# Designing a minibinder against the glycerol uptake operon antiterminator regulatory protein

An arginine on a strand is the most distinctive residue of this site: a long, positively charged side chain beside a phenylalanine and close to an aspartate. Around it lie oily loops and a helix that offers serine and lysine. The target is the glycerol uptake operon antiterminator regulatory protein from the Terrabacteria group, which helps control genes for glycerol uptake.

Target sequence: MRQQLNQTIIPVLKGIKDCENAQKYKVPYLIIMDTHIAQLEHCCKLLKDKDKKVIVHIDLIKGLKSDEYAVEYLINSLDVDGIISVKSAVIERVKKLNRLSIQRMFIIDTQSYLKSIELIKNSQPDYIEMLPGCLFKMISRVKNDLGIDVIAGGLIETVEEYQAAINAGAVAITTSKPELLKFSNKF

Starting binder, a minibinder of 66 residues: QLTAIQRLVLYLRENYGPKVHEVRLEDFSEELRKREGFTLEQVVAVLRSFREGFYEQYGIDPEADQ

In silico complex, binder last:
């Protein structure tokens, strides 16, 4: 029930204002990032009350140590549906607790690419979020190297770029761009 | 063909590599942006993306250096 994303655009919510306005999105899965522990419970409750599926980027929550205990808190206490992290130990714990696991992979340089490939081969997330998402040629390379579905994250600004990412093999994009979020409501 | 965002990402990777997190917005003067065809908004977006990557990958809080 929690391992499939049946949407090609995943809205990214940054802070409490975005969570308060999240009912305007028709897609079920939303990502929370760039907030802090004091607001996190309220944001999750707001979204769950609106029948949304909540994905939390655990590494970007101020005041929360990104470890297996924080995973248990998010899942057992806040009922989050998925977790995004760069850390393999986090991903492994999310999988053990039967929630959606997304591992972030940054395309910075060759050394970091090779390290990420090795980590992700061991953790086997449900999805990889590849950043920057605008490097469309890397989408298929990551998919070929790992055999795991790729979500293209970051620096995709237009509907044309969204389509290019999908055509390059991404199963979805993540975005906070108003044009793309409005497009997602049109089917 | 590469978009301005794609060219900027490649420019930063090529010229800074692992040190891209040290690049500041002021390093992209109006003259440089005009010459290379980058808007200020594009530069801000790309630098933010790399800072997030470094924070997550290396544990360096980019906000703590400000």
């Amino acid at each position: 029930m929690r391992q499939q994303l049946n949407q090609t655009i995943i809205p990214v919510l940054k802070g409490i204002k975005d969570c308060e306005n999240a009912q305007k999105y028709k897609v079920p899965y939303l990502i929370i990032m760039d907030t802090h522990i004091a607001q996190l419970e309220h944001c999750c409750k707001l979204l769950k009350d609106k029948d949304k599926k909540v994905i939390v980027h655990i590494d970007l929550i101020k005041g929360l140590k990104s470890d297996e205990y924080a995973v248990e808190y998010l899942i057992n206490s806040l009922d989050v549906d998925g977790i995004i992290s760069v850390k393999s130990a986090v991903i492994e714990r999310v999988k053990k607790l039967n929630r959606l696991s997304i591992q972030r992979m940054f395309i910075i340089d060759t050394q970091s690419y090779l390290k990420s490939i090795e980590l992700i081969k061991n953790s086997q997330p449900d999805y990889i979020e590849m950043l920057p998402g605008c490097l469309f040629k890397m989408i298929s390379r990551v998919k070929n190297d790992l055999g795991i579905d790729v979500i293209a994250g970051g620096l995709i600004e237009t509907v044309e770029e969204y389509q290019a990412a999908i055509n390059a093999g991404a199963v979805a994009i993540t975005t906070s761009k108003p044009e793309l979020l409005k497009f997602s409501n049109k089917f | 063909q590469l978009t301005a965002i794609q060219r900027l990402v490649l420019y930063l990777r090529e010229n800074y590599g692992p040190k891209v997190h040290e690049v500041r917005l002021e390093d992209f003067s109006e003259e440089l942006r005009k010459r290379e065809g980058f808007t200020l908004e594009q530069v801000v977006a790309v630098l933010r993306s790399f800072r997030e990557g470094f924070y997550e990958q290396y544990g360096i809080d980019p906000e703590a250096d400000q």

In the target's numbering the arginine is R104, with F106 on a strand and D59 in a loop. The oily loop residues include I108, P132, L135 and L155, and the helix carries S112 and K115. Every structure and every outcome here is computed, not measured. The starting binder has no confidently predicted pose, so its contacts can't be described. Each variant is compared with the parent, the best design so far.

## Q6I/R13L

What happens when two polar residues of the binder's first helix, Q6 and R13, become the oily I6 and L13? The variant is a poorer predicted binder, and the parent stays. Neither design settles into a trustworthy pose, so no contact explains the result.

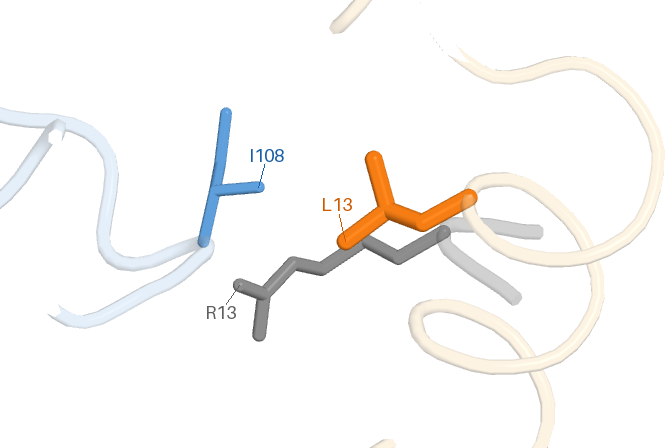
R13L, with the old binder laid onto the new pose: old side chain gray, new one orange, the target's I108 blue. Dashes in these pictures mark polar contacts in a single prediction; the text goes by what most predictions agree on, which may be fewer bonds.

## Q6D/R13P/Y55V

What if Q6 gains a negative charge as D6, R13 loses its positive charge as P13, and Y55 on the third helix shrinks to V55? This too is a poorer predicted binder, and the parent is kept. With no dependable pose before or after, the three substitutions can't be told apart.

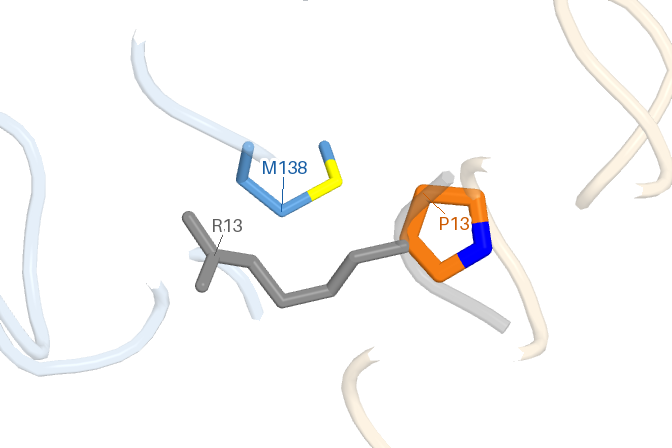
R13P, with the old binder laid onto the new pose, near the target's M138.

## A45G/E52R/F54E

Can the third helix take a smaller residue at A45, a reversed charge at E52 and an acid in place of the aromatic F54? The prediction is poorer again, and the parent doesn't change. These are large shifts in size, charge and polarity, but without a reliable pose their effect at the interface is unknown.

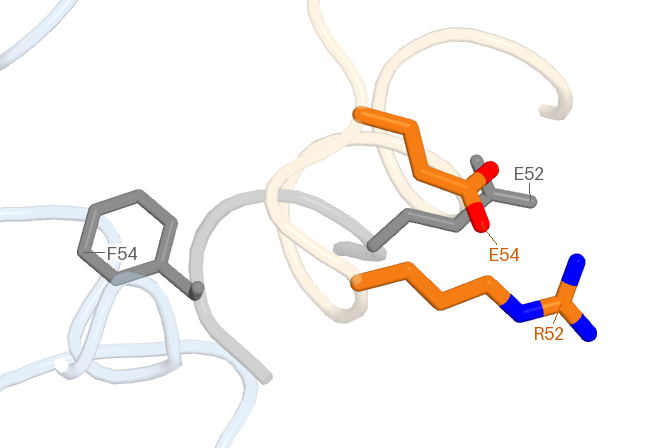
E52R and F54E, with the old binder laid onto the new pose and no target residue close enough to be drawn.

## Q6E/V9A

How does the first helix fare with a negative charge at Q6 and a smaller side chain at V9? The variant ranks as a poorer predicted binder and is set aside. Once more, neither design has a pose firm enough to give a reason.

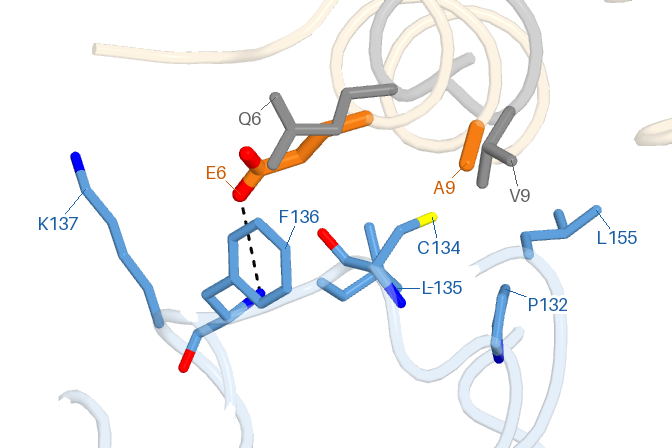
Q6E and V9A, with the target's P132, C134, L135, F136, K137 and L155.

## S49L

What does one substitution on the third helix do, when the small, polar S49 becomes the larger, oily L49? The variant is a better predicted binder and becomes the new parent. It also has a pose that can be read: L49 rests against the target's P132 and L155. An oily side chain probably suits these oily neighbors better than serine's hydroxyl, though serine's own contacts are unknown.

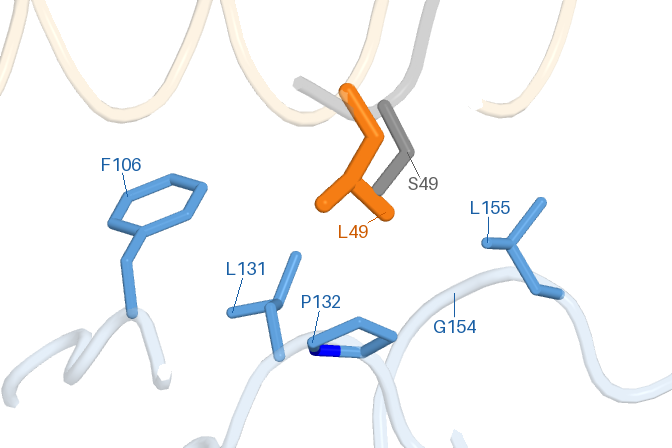
S49L, with the target's F106, L131, P132, G154 and L155.

## V9S/L49Q/E56M

Suppose two oily residues turn polar, V9 to S9 and L49 to Q49, while the charged E56 becomes the neutral M56. The result is a poorer predicted binder, so the parent stands. In the parent, V9 packs against the target's P132 and L135, and L49 against P132 and L155. E56 forms a salt bridge with R104 and touches V86 and F106, despite sitting near the like-charged D59. The variant has no confident pose. Losing both oily contact and charge pairing may contribute, but the three substitutions aren't separated.

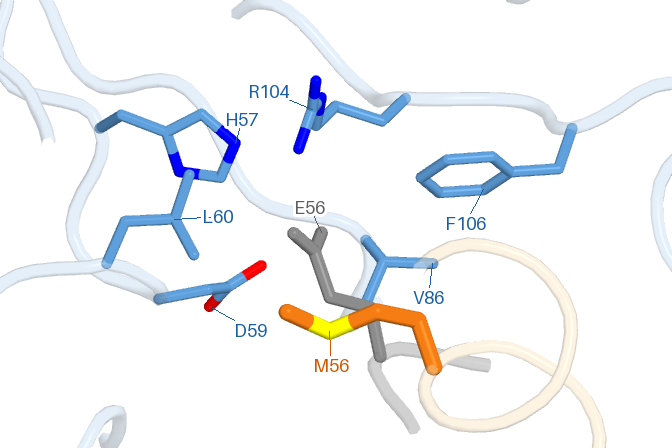
E56M, with the target's H57, D59, L60, V86, R104 and F106.

## L10Q

Does the oily L10 on the first helix matter, or can a polar Q10 replace it? The variant is about as good a predicted binder as the parent, which is retained. L10 only grazes the target's L135, and Q10 keeps no steady contact. With so little contact to lose, a small effect is unsurprising.

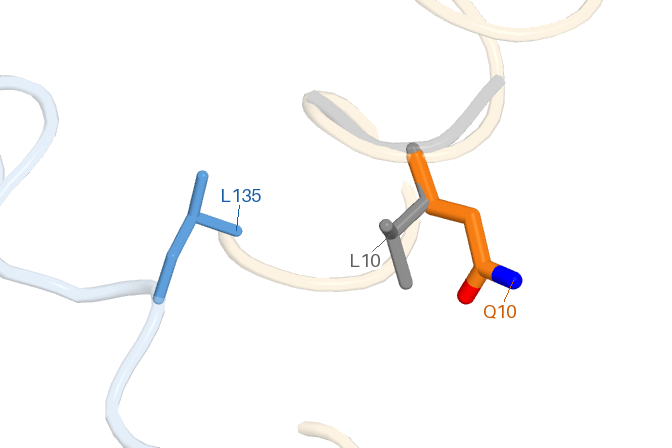
L10Q, with the target's L135.

## R13L/V20P/Q57L

What if R13 on the first helix and Q57 on the third both become leucine, while V20 in a loop becomes proline? The variant is a far better predicted binder and becomes the parent. R13 packs on the target's I108 and hydrogen-bonds to its backbone; L13 keeps only the packing. P20 packs on D109, where V20 scarcely met I108. Q57 made only slight contacts, whereas L57 packs on V86, F106 and S112. More oily surface against V86 and F106 may help, but the gain belongs to the set, not to any one substitution.

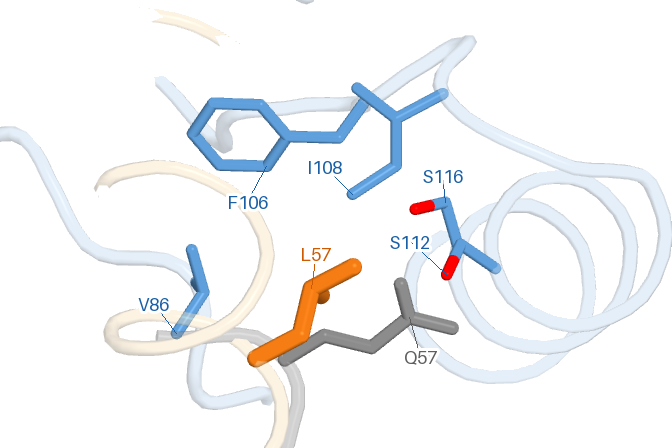
Q57L, with the target's V86, F106, I108, S112 and S116.

## I5Y

Would an aromatic side chain with a hydroxyl serve better than I5 near the start of the first helix? Predicted binding is about the same, and the parent is kept. I5 packs on the target's L155. Y5 keeps that contact, adds packing on E157 and hydrogen-bonds to it. Tyrosine seems to suit this mixed oily and polar spot, but its extra contacts bring no clear predicted gain alone.

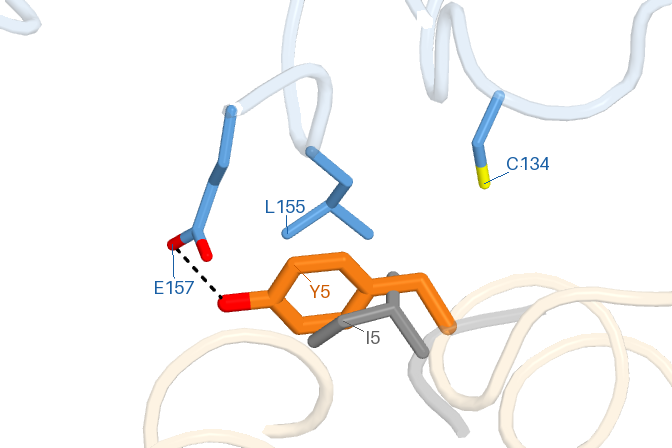
I5Y, with the target's C134, L155 and E157.

## F54L/E56Y

Can the third helix exchange the aromatic F54 for L54 and the acidic E56 for the aromatic Y56? This variant is a far poorer predicted binder, and the parent remains. L54 packs on the target's I108, which F54 hardly reached. E56 had a salt bridge with R104 and a hydrogen bond to H57; Y56 instead packs on D59, L60 and V86 and hydrogen-bonds to D59's backbone. Tyrosine has no negative charge to offer R104, a likely cost, although the binder's E52 now forms a salt bridge there. The pairing leaves the blame shared.

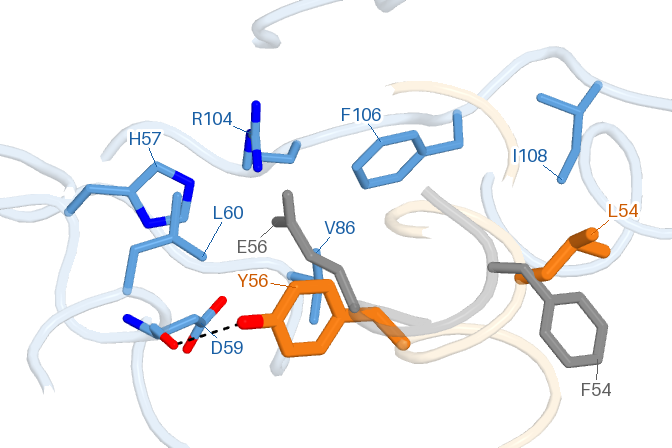
E56Y and F54L, with the target's H57, D59, L60, V86, R104, F106 and I108.

## L49A/F50M

How much bulk does the third helix need where L49 becomes the small A49 and F50 becomes the flexible M50? The variant is a far poorer predicted binder, so the parent carries on. L49 packs on the target's P132, G154 and L155, and F50 on I108. After the substitutions there is no confident pose. Alanine's smaller oily surface may be part of the cause, but M50 came with it.

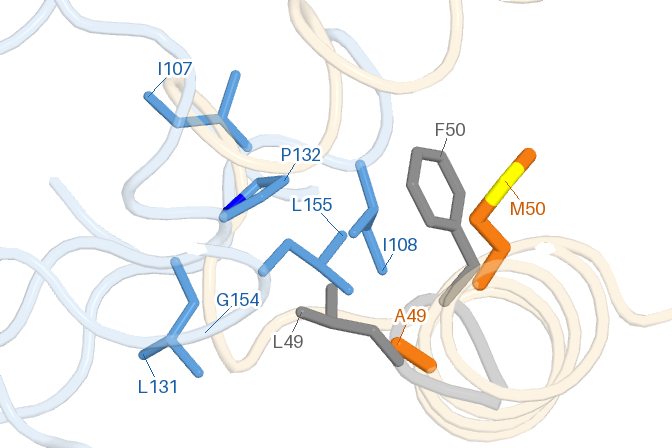
L49A and F50M, with the variant laid onto the earlier design's pose and the target's I107, I108, L131, P132, G154 and L155.

## I5Y/L47V

Does Y5 fare differently when L47, on the third helix, is also trimmed to V47? The pair is a better predicted binder and becomes the parent. Y5 again packs on the target's L155 and E157 and hydrogen-bonds to E157. Neither L47 nor V47 has a steady target contact. Since I5Y alone changed little, the gain seems to need V47, either by itself or with Y5; the contacts don't show why.

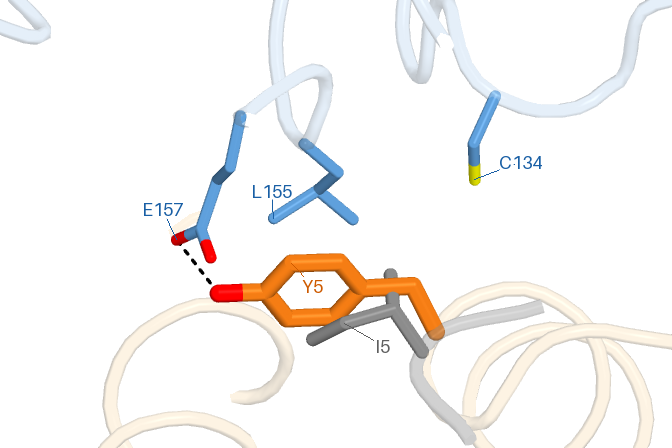
I5Y, with the target's C134, L155 and E157.

## Y5I/L57M

What if Y5 returns to I5 while L57 becomes the longer M57? The variant is a poorer predicted binder, and the parent holds. I5 packs on the target's C134 and L155 but loses Y5's hydrogen bond to E157. L57 packs on F106, S112 and K115; M57 trades S112 for V86, and its backbone hydrogen-bonds to K115. The lost polar contact at E157 may matter, but the two substitutions can't be separated.

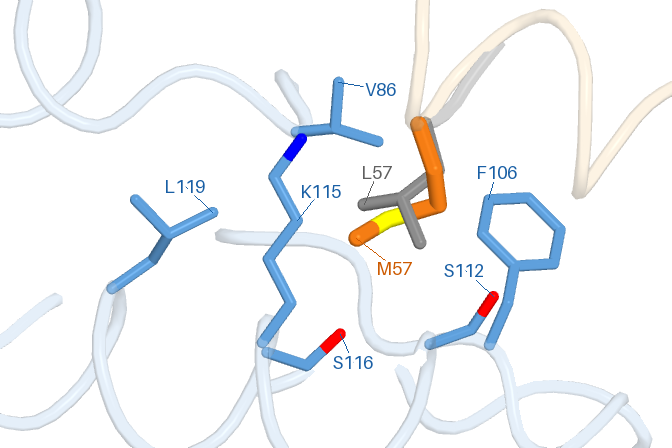
L57M, with the target's V86, F106, S112, K115, S116 and L119.

## L13Q/P18S/F54T

Can three oily positions turn polar together: L13 to Q13, P18 in the loop to S18, and F54 to T54? The answer is a far poorer predicted binder, and the parent is unchanged. L13 packs on the target's I108; Q13 gives that up for a hydrogen bond to the backbone of I107. P18 and F54 made only slight contacts, and their replacements gain none of note. Polar glutamine is probably a weaker partner for I108, but this can't be pinned on Q13 alone.

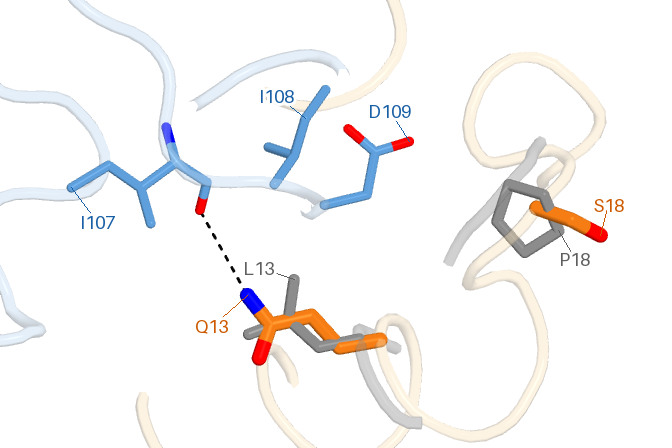
L13Q and P18S, with the target's I107, I108 and D109.

## Q6E

Does a negative charge at Q6 disturb the first helix's hold on the target? Predicted binding is about the same, and the parent stays. Q6 packs on the target's C134 and hydrogen-bonds to its backbone, while E6 packs on F136 instead. Y5 and V9 now touch C134, which may make up for the lost contact.

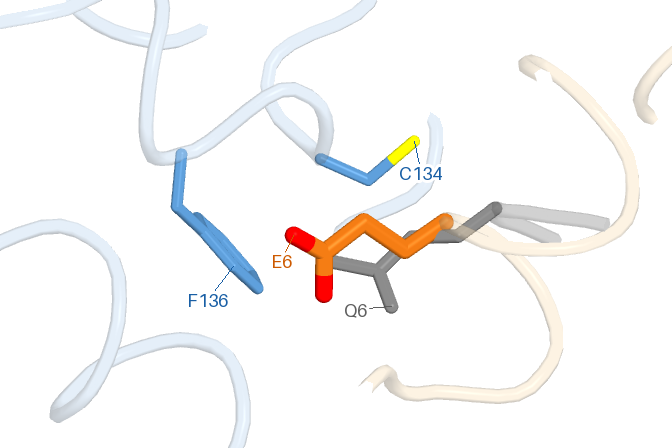
Q6E, with the target's C134 and F136.

## Q6E/R48K/F54Y

And if E6 comes with two mild changes on the third helix, R48 to K48 and F54 to Y54? This variant is also about equal as a predicted binder, so the parent remains. E6 again moves from C134 to F136. Neither R48 nor K48 has a steady target contact, and both F54 and Y54 barely reach I108. Like-for-like charge and aromaticity probably explain why little changes.

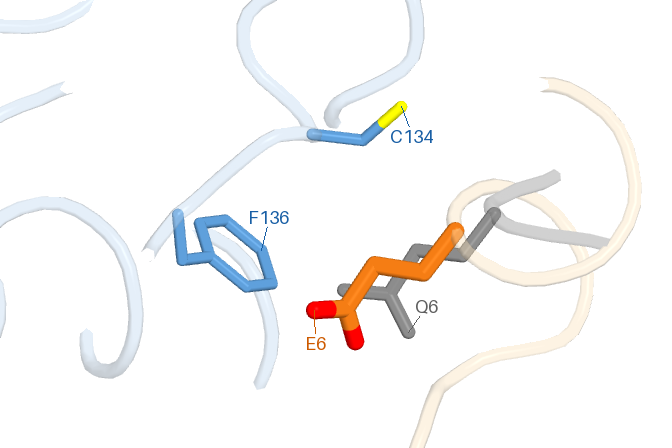
Q6E, with the target's C134 and F136.

## The best design

The best design overall is the I5Y/L47V variant, which also carries S49L, R13L, V20P and Q57L. It is a far better predicted binder than the starting design, with a confidently predicted interface.

Final binder: QLTAYQRLVLYLLENYGPKPHEVRLEDFSEELRKREGFTLEQVVAVVRLFREGFYELYGIDPEADQ

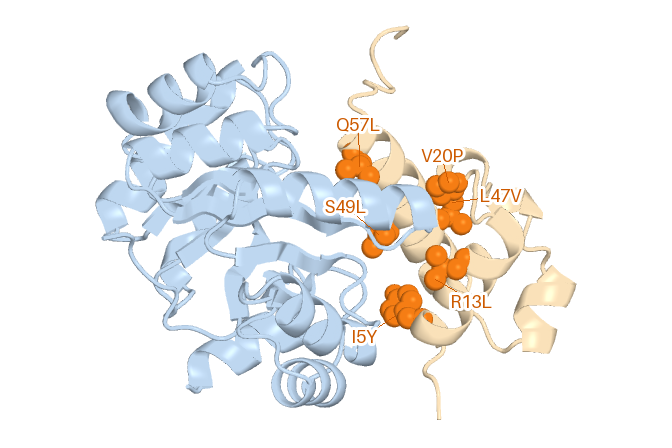
The whole final complex, target pale blue and binder pale orange, with side chains that differ from the start as orange spheres.

## What this target wants from a binder

The predictions favor oily side chains on the binder's first and third helices. L49 is the clearest case: S49L alone improves the prediction, and L49 meets the target's P132 and L155. V9 and V46 add to that patch, while L13 and F50 pack on I108. Variants that make positions 9, 13 or 49 polar, or shrink L49, do worse, though always with other substitutions alongside.

Position 56 appears to want an acid, which pairs with the target's R104 and hydrogen-bonds to H57. Both neutral replacements sit in poorer variants, again in company. L57 suits the ground between F106 and K115, and Y58 adds a hydrogen bond to S112.

Other positions are more forgiving. Position 5 accepts isoleucine or tyrosine with little difference alone, position 6 takes glutamine or glutamate in the later parent, and L10 can turn polar. The predictions advise against giving up oily contact at P132, L155 and I108, or the negative charge facing R104, without a replacement.